# A minibinder on the strands of a nuclear transport factor 2 family protein

The binder covers a set of strands and adjoining loops on its target, a nuclear transport factor 2 family protein from Actinomycetota. This surface mixes hydrophobic side chains, charged groups and exposed backbone. All structures and binding outcomes here are computed, not measured.

Target sequence: MTVGVDPTPCRALLEGIRARDGDRIAACFGPGAVLRALTPHQLREEHGPEAIADRYRYWLEPLAGFEVVEADATPIADRVRVRYWFRGRDPEKGPQENEHTAYATVESGRISALNLSCAGFRPAGPPDGSAA

Starting binder: EEEEEEEEEEEFDEEELEEEIEEVMEEDSEPDGSRKAYRILQRYFLILHTSGISDEDWEIIQKLYKRIKVHYGIR

A model of the two together, with the target as the first chain:
Amino acid sequence: MTVGVDPTPCRALLEGIRARDGDRIAACFGPGAVLRALTPHQLREEHGPEAIADRYRYWLEPLAGFEVVEADATPIADRVRVRYWFRGRDPEKGPQENEHTAYATVESGRISALNLSCAGFRPAGPPDGSAA
Amino acid sequence: EEEEEEEEEEEFDEEELEEEIEEVMEEDSEPDGSRKAYRILQRYFLILHTSGISDEDWEIIQKLYKRIKVHYGIR
């Protein structure tokens, strides 16, 4: 009779990310929530919903034509694995894509810890062929 | 009421992580070296996520990340 962790706040986080809506992102986190992010260019630790939302704004807002290609939030043991593959156009490097894989701890219906690993940006698709 | 986390002791050793990264830094130069070192760190970080991550483990990740950046001259 093991009840799995509730992925609901993580699925809400994915919706906030799809919309690049920092307020919706912040709402998913508890007041003492911690984000620990390992990325190729930056190591980040943010405390509290607003700092976490600001980090997401920093990551996502520069990308023109931003879209999430695939995403899921899956309970695994006592965590929720949150994955999203996203694309956008960088002002200097052109079309880019990236993937975040994170594990979330959920407490009282909100995310209390999000430990995130970034695959790193890479060129998206062929140099041409995309009309959009 | 909670079980012991025995897997952590047998699966991944912080010393093994450090050794693997140091081998890459000694053997591999750019453009591949920093990417290889980062991927080792990333794999370890992902395993810690499924087992939970302590403040001490996070500190080790931070130290190794800085060493990789210094070694390869990355800002």

Mutations always refer to the binder. Each candidate is made from the running best and compared with it.

## Helices 2 and 3 against the strands

In helix 2, binder Y38 packs on target L38, T39 and P40 and hydrogen-bonds to the backbone of target L38 and C118. Binder F45 packs on target L38, N115, L116 and S117. What are Y38→L and F45→K likely to do to binding?

Prediction: Likely diminish it. The candidate cannot be reliably placed on the target. Losing two aromatic rings and the tyrosine hydroxyl may explain this, though their effects cannot be separated.

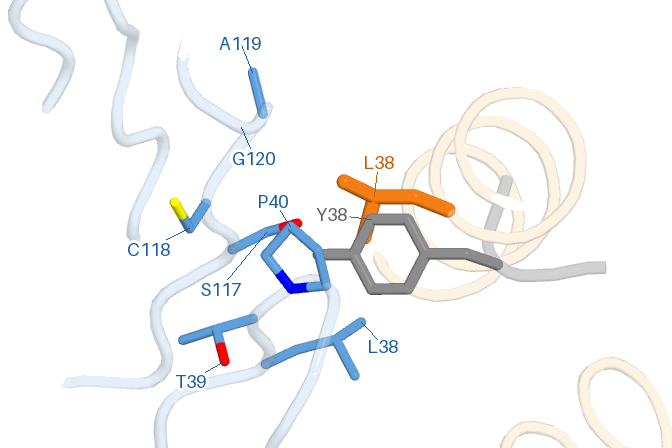
Y38→L beside target L38, T39, P40 and C118, with the old side chain gray, the new one orange and target residues blue. The close-ups each come from a single predicted structure, whose polar contacts are dashed; some don't hold up in repeat predictions, and the text doesn't count them.

Binder E4, in a loop, makes no lasting contact. H49, in helix 2, packs on target Y103 and N115 and hydrogen-bonds to the latter's backbone. Is binding enhanced by E4→F with H49→A?

Prediction: Yes, greatly, and this becomes the running best. F4 stays out of contact, while A49 rests on Y103 alone. The backbones of binder S51 and I53 gain hydrogen bonds to target R79 and R36, respectively. A smaller residue may let the helix settle closer, although H49→A is not tested alone.

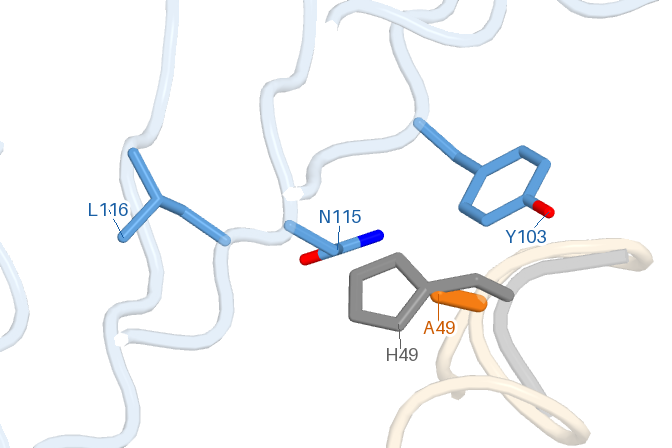
H49→A beside target Y103, N115 and L116.

Binder A49 touches target Y103. W58, in helix 3, packs on target R36 and L43 and hydrogen-bonds to E45. Do A49→L and W58→H make the binder bind better?

Prediction: No, it binds much worse, with no dependable pose. Leucine may crowd Y103, and histidine offers less packing surface than tryptophan.

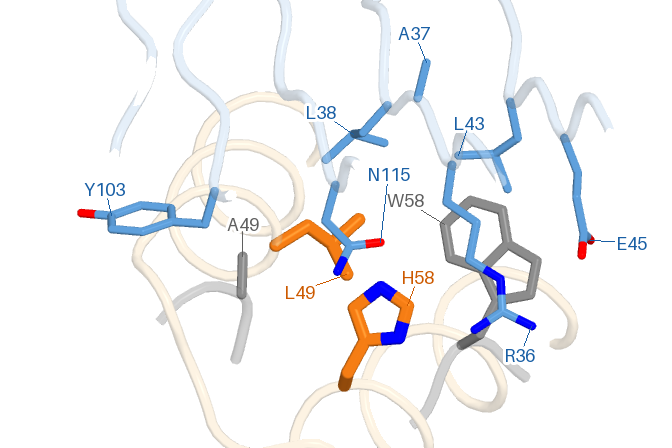
W58→H and A49→L, laid onto the earlier design's pose, beside target R36, L43, E45 and Y103.

Binder Y65, in helix 3, packs on target L38, Q42 and L43 and hydrogen-bonds to the target backbone from T39 through Q42. With Y65→I, plus A49→T next to target Y103, does binding go up, go down or stay flat?

Prediction: Down, sharply. T49 touches target N115 instead. I65 packs on target H41 and L43, but its side chain cannot form hydrogen bonds, and binder Y38 and F45 each lose a contact. New packing by binder I61 and I74 apparently does not compensate.

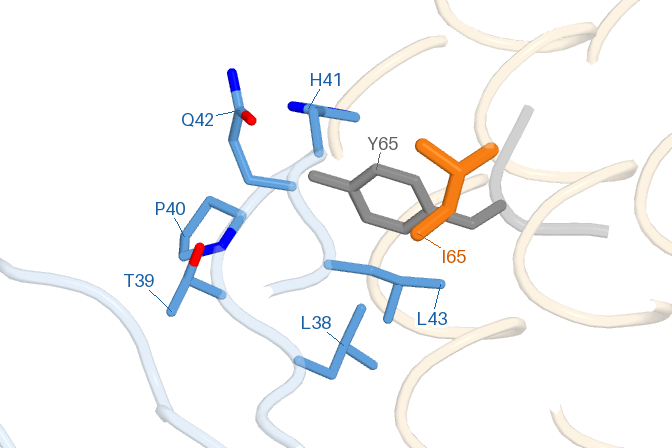
Y65→I beside target L38 through L43.

Binder Y38 still holds the target backbone. T50, in helix 2, packs on target Y103 and hydrogen-bonds through its backbone to R79, while Q62, in helix 3, packs on target L43. What are Y38→I, T50→L and Q62→Y likely to do?

Prediction: Likely weaken binding. L50 packs on R79 and Y103, and Y62 on L43, but I38 keeps only target P40. The backbone bonds from binder positions 38, 50, 51 and 53 disappear, and binder R39 nears the like-charged target R122. Any of these could contribute.

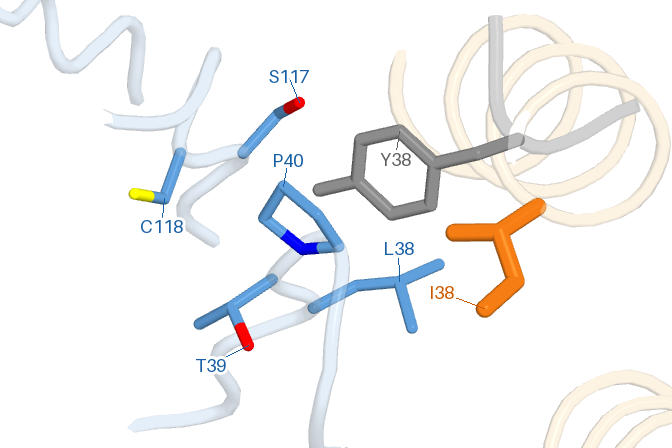
Y38→I beside target L38, T39, P40 and C118.

Binder R39, in helix 2, has no regular partner, whereas W58 meets target R36, L43 and E45. Does R39→F with W58→Q enhance binding?

Prediction: No, it is greatly diminished, and the pose is uncertain. Removing the broad indole ring is the likelier cause.

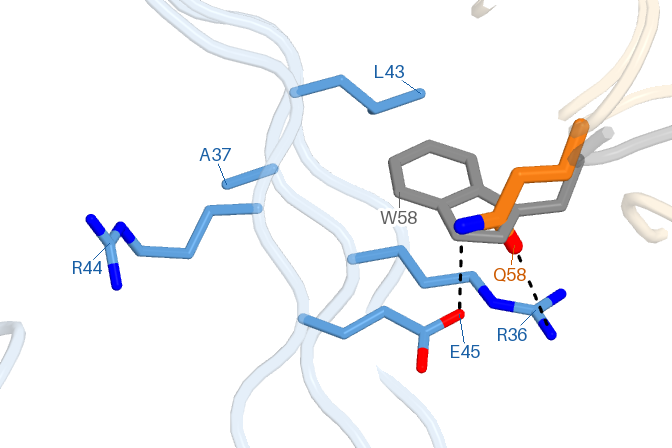
W58→Q beside target R36, L43 and E45.

## Around the loop between helices 2 and 3

Binder T50 meets target Y103 and R79. I53, in the following loop, packs on target N115 and hydrogen-bonds through its backbone to R36. Do T50→A and I53→L improve binding?

Prediction: Yes, binding goes up, and both carry forward. A50 keeps Y103, and L53 packs on both R36 and N115, although binder Q42 loses its bond to the target C118 backbone. Leucine branches farther from the backbone than isoleucine, which may help it span both partners.

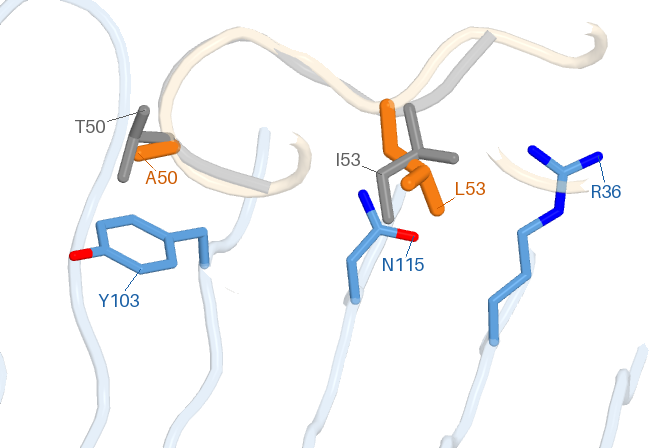
I53→L and T50→A beside target R36, Y103 and N115.

Binder A49 rests on target Y103, S51 at the end of helix 2 grazes R79, and L53 spans R36 and N115. Up, down or flat for A49→V, S51→D and L53→T?

Prediction: Far down. V49 touches Y103 and N115, D51 only grazes R79 despite its opposite charge, and T53 hardly reaches N115. Binder L46 also leaves Y103. Crowding at 49 and lost packing at 53 are both plausible causes.

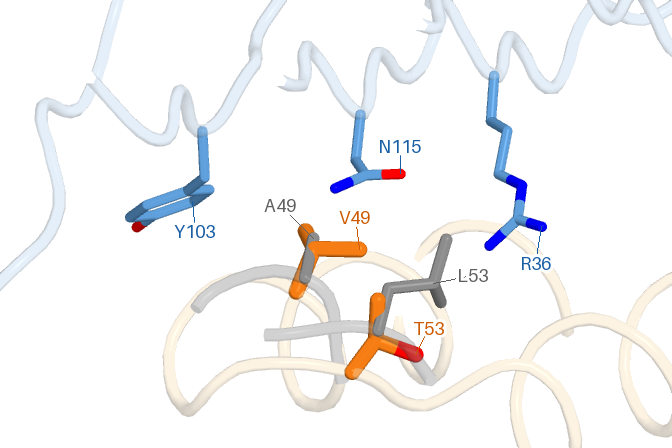
A49→V and L53→T beside target R36, Y103 and N115.

Binder V24, in helix 1, is out of contact, and L53 lies on target R36 and N115. What are V24→I and L53→I likely to do?

Prediction: Likely reduce binding. I24 makes no contact, and I53 only brushes its two partners. Since isoleucine and leucine are the same size, shape seems to matter here.

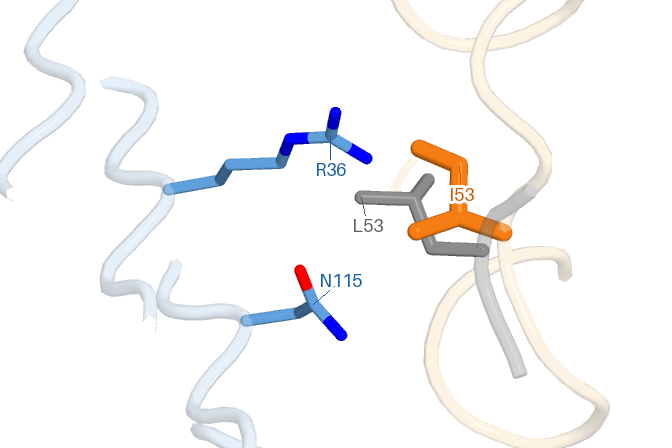
L53→I beside target R36 and N115.

## The target's P40 loop and R79

Binder F45 packs on target L38 and N115 through S117, S51 grazes R79, and Y65 hydrogen-bonds to the backbone around P40. Is binding enhanced by F45→L, S51→T and Y65→W?

Prediction: No, diminished. L45 keeps only target L38 and S117, T51 still grazes R79, and W65 packs on P40 and L43 without hydrogen bonds. Binder A49 gains a backbone bond to R79, but binder L41 and L53 lose packing. The replacement side chains at 45 and 65 probably fit less well.

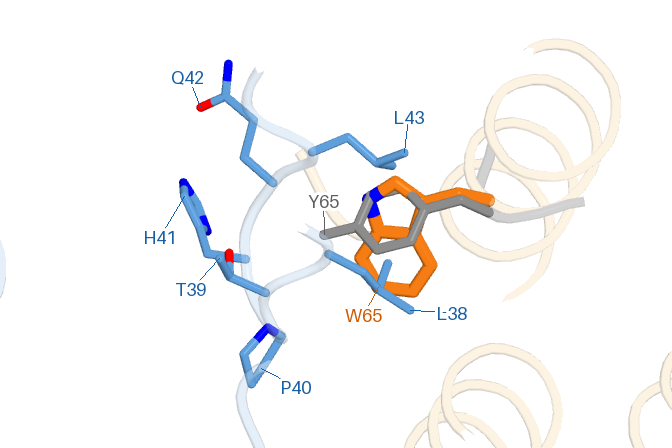
Y65→W beside target L38 through L43.

Binder E27 in helix 1 and L64 in helix 3 lack steady contacts, while Y65 hydrogen-bonds to the target backbone from T39 through Q42. Do E27→K, L64→N and Y65→H give better binding?

Prediction: Yes, binding rises, and all three join the running best. K27 and N64 remain out of contact. H65 packs on target L38, H41, Q42 and L43 and keeps the backbone bonds to T39 and P40. A compact polar ring may suit this loop, though the other mutations could contribute.

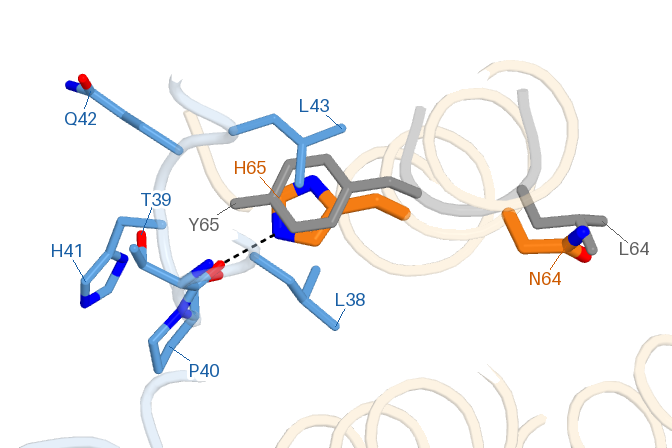
Y65→H and L64→N beside target L38 through L43.

Binder loop residues E1 and E9 have no steady partners, and S51 skims target R79. Up, down or flat for E1→D, E9→N and S51→K?

Prediction: Flat, so the running best stands. D1 and N9 make no contacts. K51 hydrogen-bonds to R79 through its backbone, with no apparent net benefit.

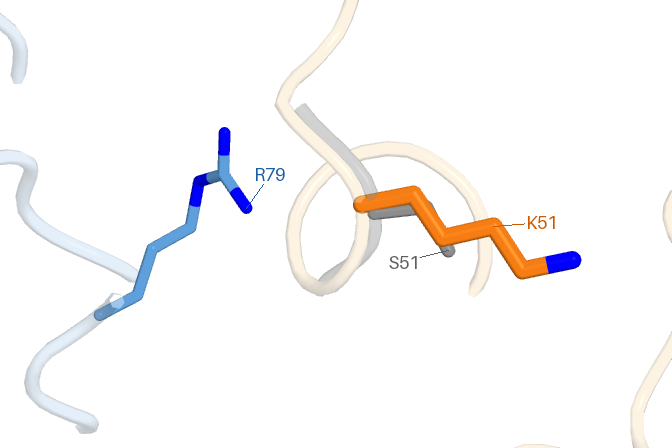
S51→K beside target R79.

In the binder's connecting loop, G52 brushes target R79 and N115, and L53 packs on R36 and N115. What are G52→L and L53→A likely to do?

Prediction: Likely diminish binding severely. L52 only brushes target D78 and R79, and A53 loses contact. Binder D55 loses its salt bridge to target R36, and W58 shifts from L43 and E45 toward N115. Replacing flexible glycine or shortening leucine may disturb the loop and the helix after it.

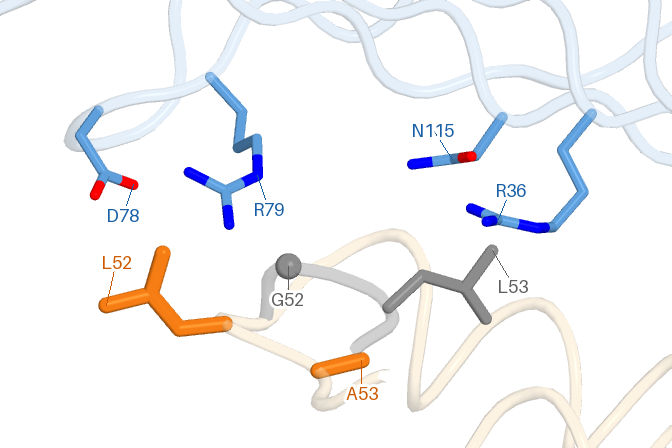
L53→A and G52→L beside target R36, D78, R79 and N115.

Binder W58 meets target R36, L43 and E45, and H65 grips the P40 loop. Is binding enhanced by W58→Q with H65→N?

Prediction: No, diminished. Q58 packs on R36 and L43 and hydrogen-bonds to R36, but loses E45, while N65 only skims the loop. The binder's D55 salt bridge and A49 packing also go. Amides seem to be poor substitutes for these rings.

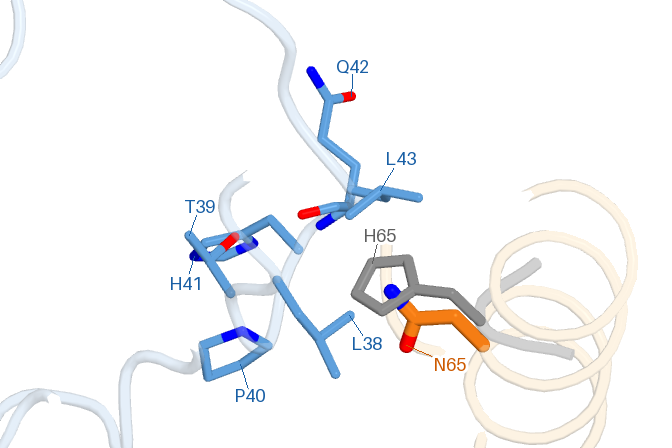
H65→N beside target L38 through L43.

## Helix 1, helix 2 and the binder's loops

Binder E30, in a loop, and K36, in helix 2, make no lasting contacts. Do E30→G and K36→R improve binding?

Prediction: No, it stays about the same, and neither is kept. Neither new residue engages the target.

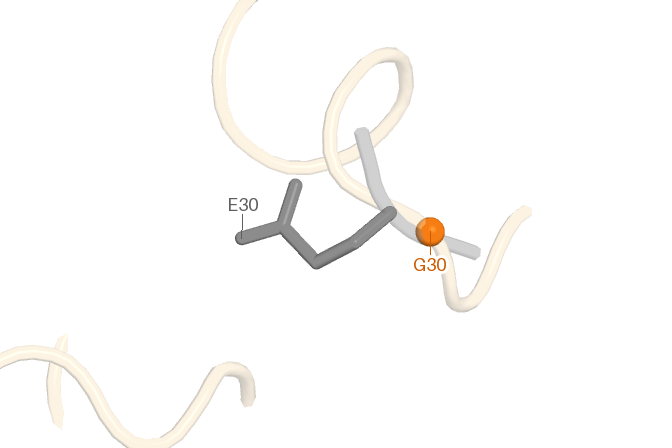
E30→G, with no target residue close enough to draw.

Binder E7, in a loop, and E22, in helix 1, also lack steady partners. Up, down or flat for E7→V with E22→D?

Prediction: Flat. Both stay out of contact, which probably explains the result.

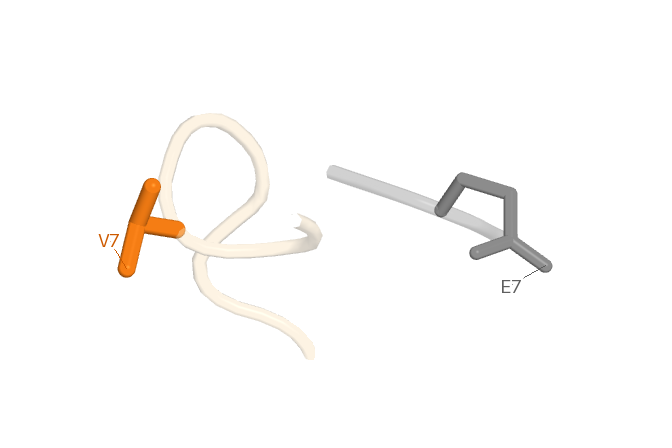
E7→V, with the old binder laid onto the new pose and no target residue close enough to draw.

In helix 2, binder L48 has no regular contact, and S51 grazes target R79. What are L48→A and S51→K likely to do?

Prediction: Likely nothing. A48 is out of contact, and K51 again forms its backbone bond without an evident gain.

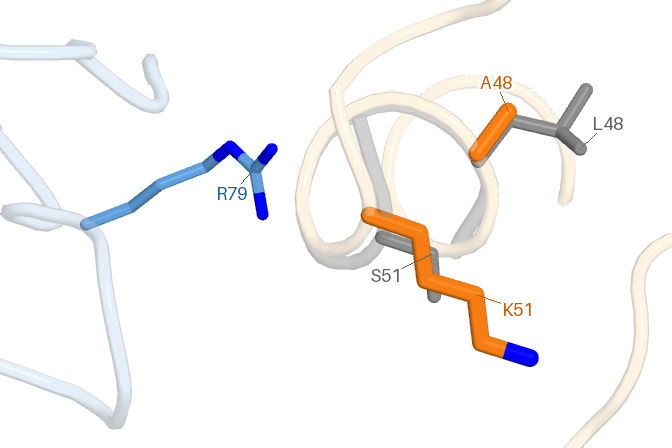
S51→K and L48→A, with target R79.

Binder E16 and I21, in helix 1, do not engage the target, and S51 brushes R79. Is binding enhanced by E16→V, I21→L and S51→K?

Prediction: No, essentially unaltered. V16 and L21 find no partners. The K51 backbone bond returns, but lysine's positive charge may offer little beside an arginine.

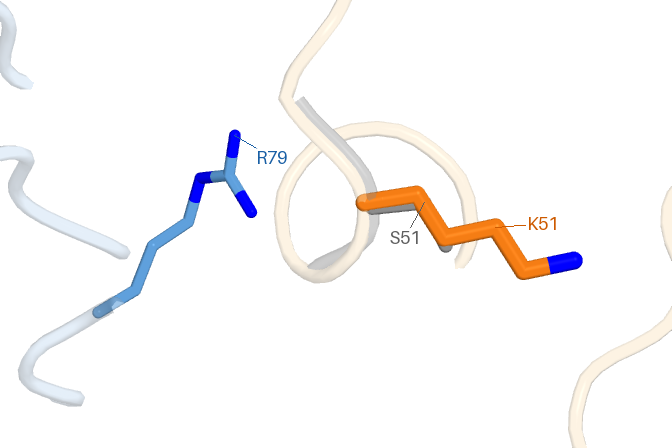
S51→K beside target R79.

## The whole interface

The overall best carries E4→F, E27→K, H49→A, T50→A, I53→L, L64→N and Y65→H. It is predicted to bind far better than the starting design, with a confidently modelled interface.

Final binder: EEEFEEEEEEEFDEEELEEEIEEVMEKDSEPDGSRKAYRILQRYFLILAASGLSDEDWEIIQKNHKRIKVHYGIR

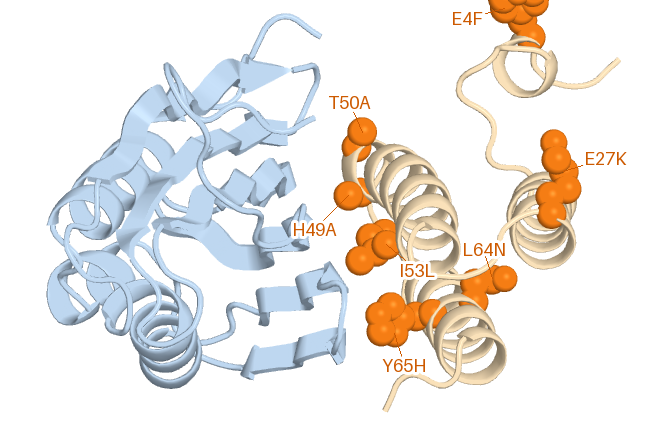
The final complex, with the target pale blue, the binder pale orange and side chains that differ from the start as orange spheres.

Because mutations come in groups, the preferences at single positions are inferences. In helix 2, the predictions favor tyrosine at 38 for the target's L38 and C118 backbone, phenylalanine at 45 over target L38 and N115 through S117, and alanines at 49 and 50 against target Y103. Binder L41, Q42 and L46 support this face but are never varied.

In the connecting loop, the predictions favor keeping G52 and placing leucine at 53 across target R36 and N115. In helix 3, they favor retaining D55 for its salt bridge to target R36, tryptophan at 58 for target R36, L43 and E45, and a hydrogen-bonding ring at 65, preferably histidine, for the P40 loop.

They argue against anything larger than alanine at 49, short or beta-branched residues at 53, giving up the rings at 38, 45 and 58, and isoleucine, tryptophan or asparagine at 65. Lysine at 51 and candidates that change only non-contacting residues leave predicted binding about the same.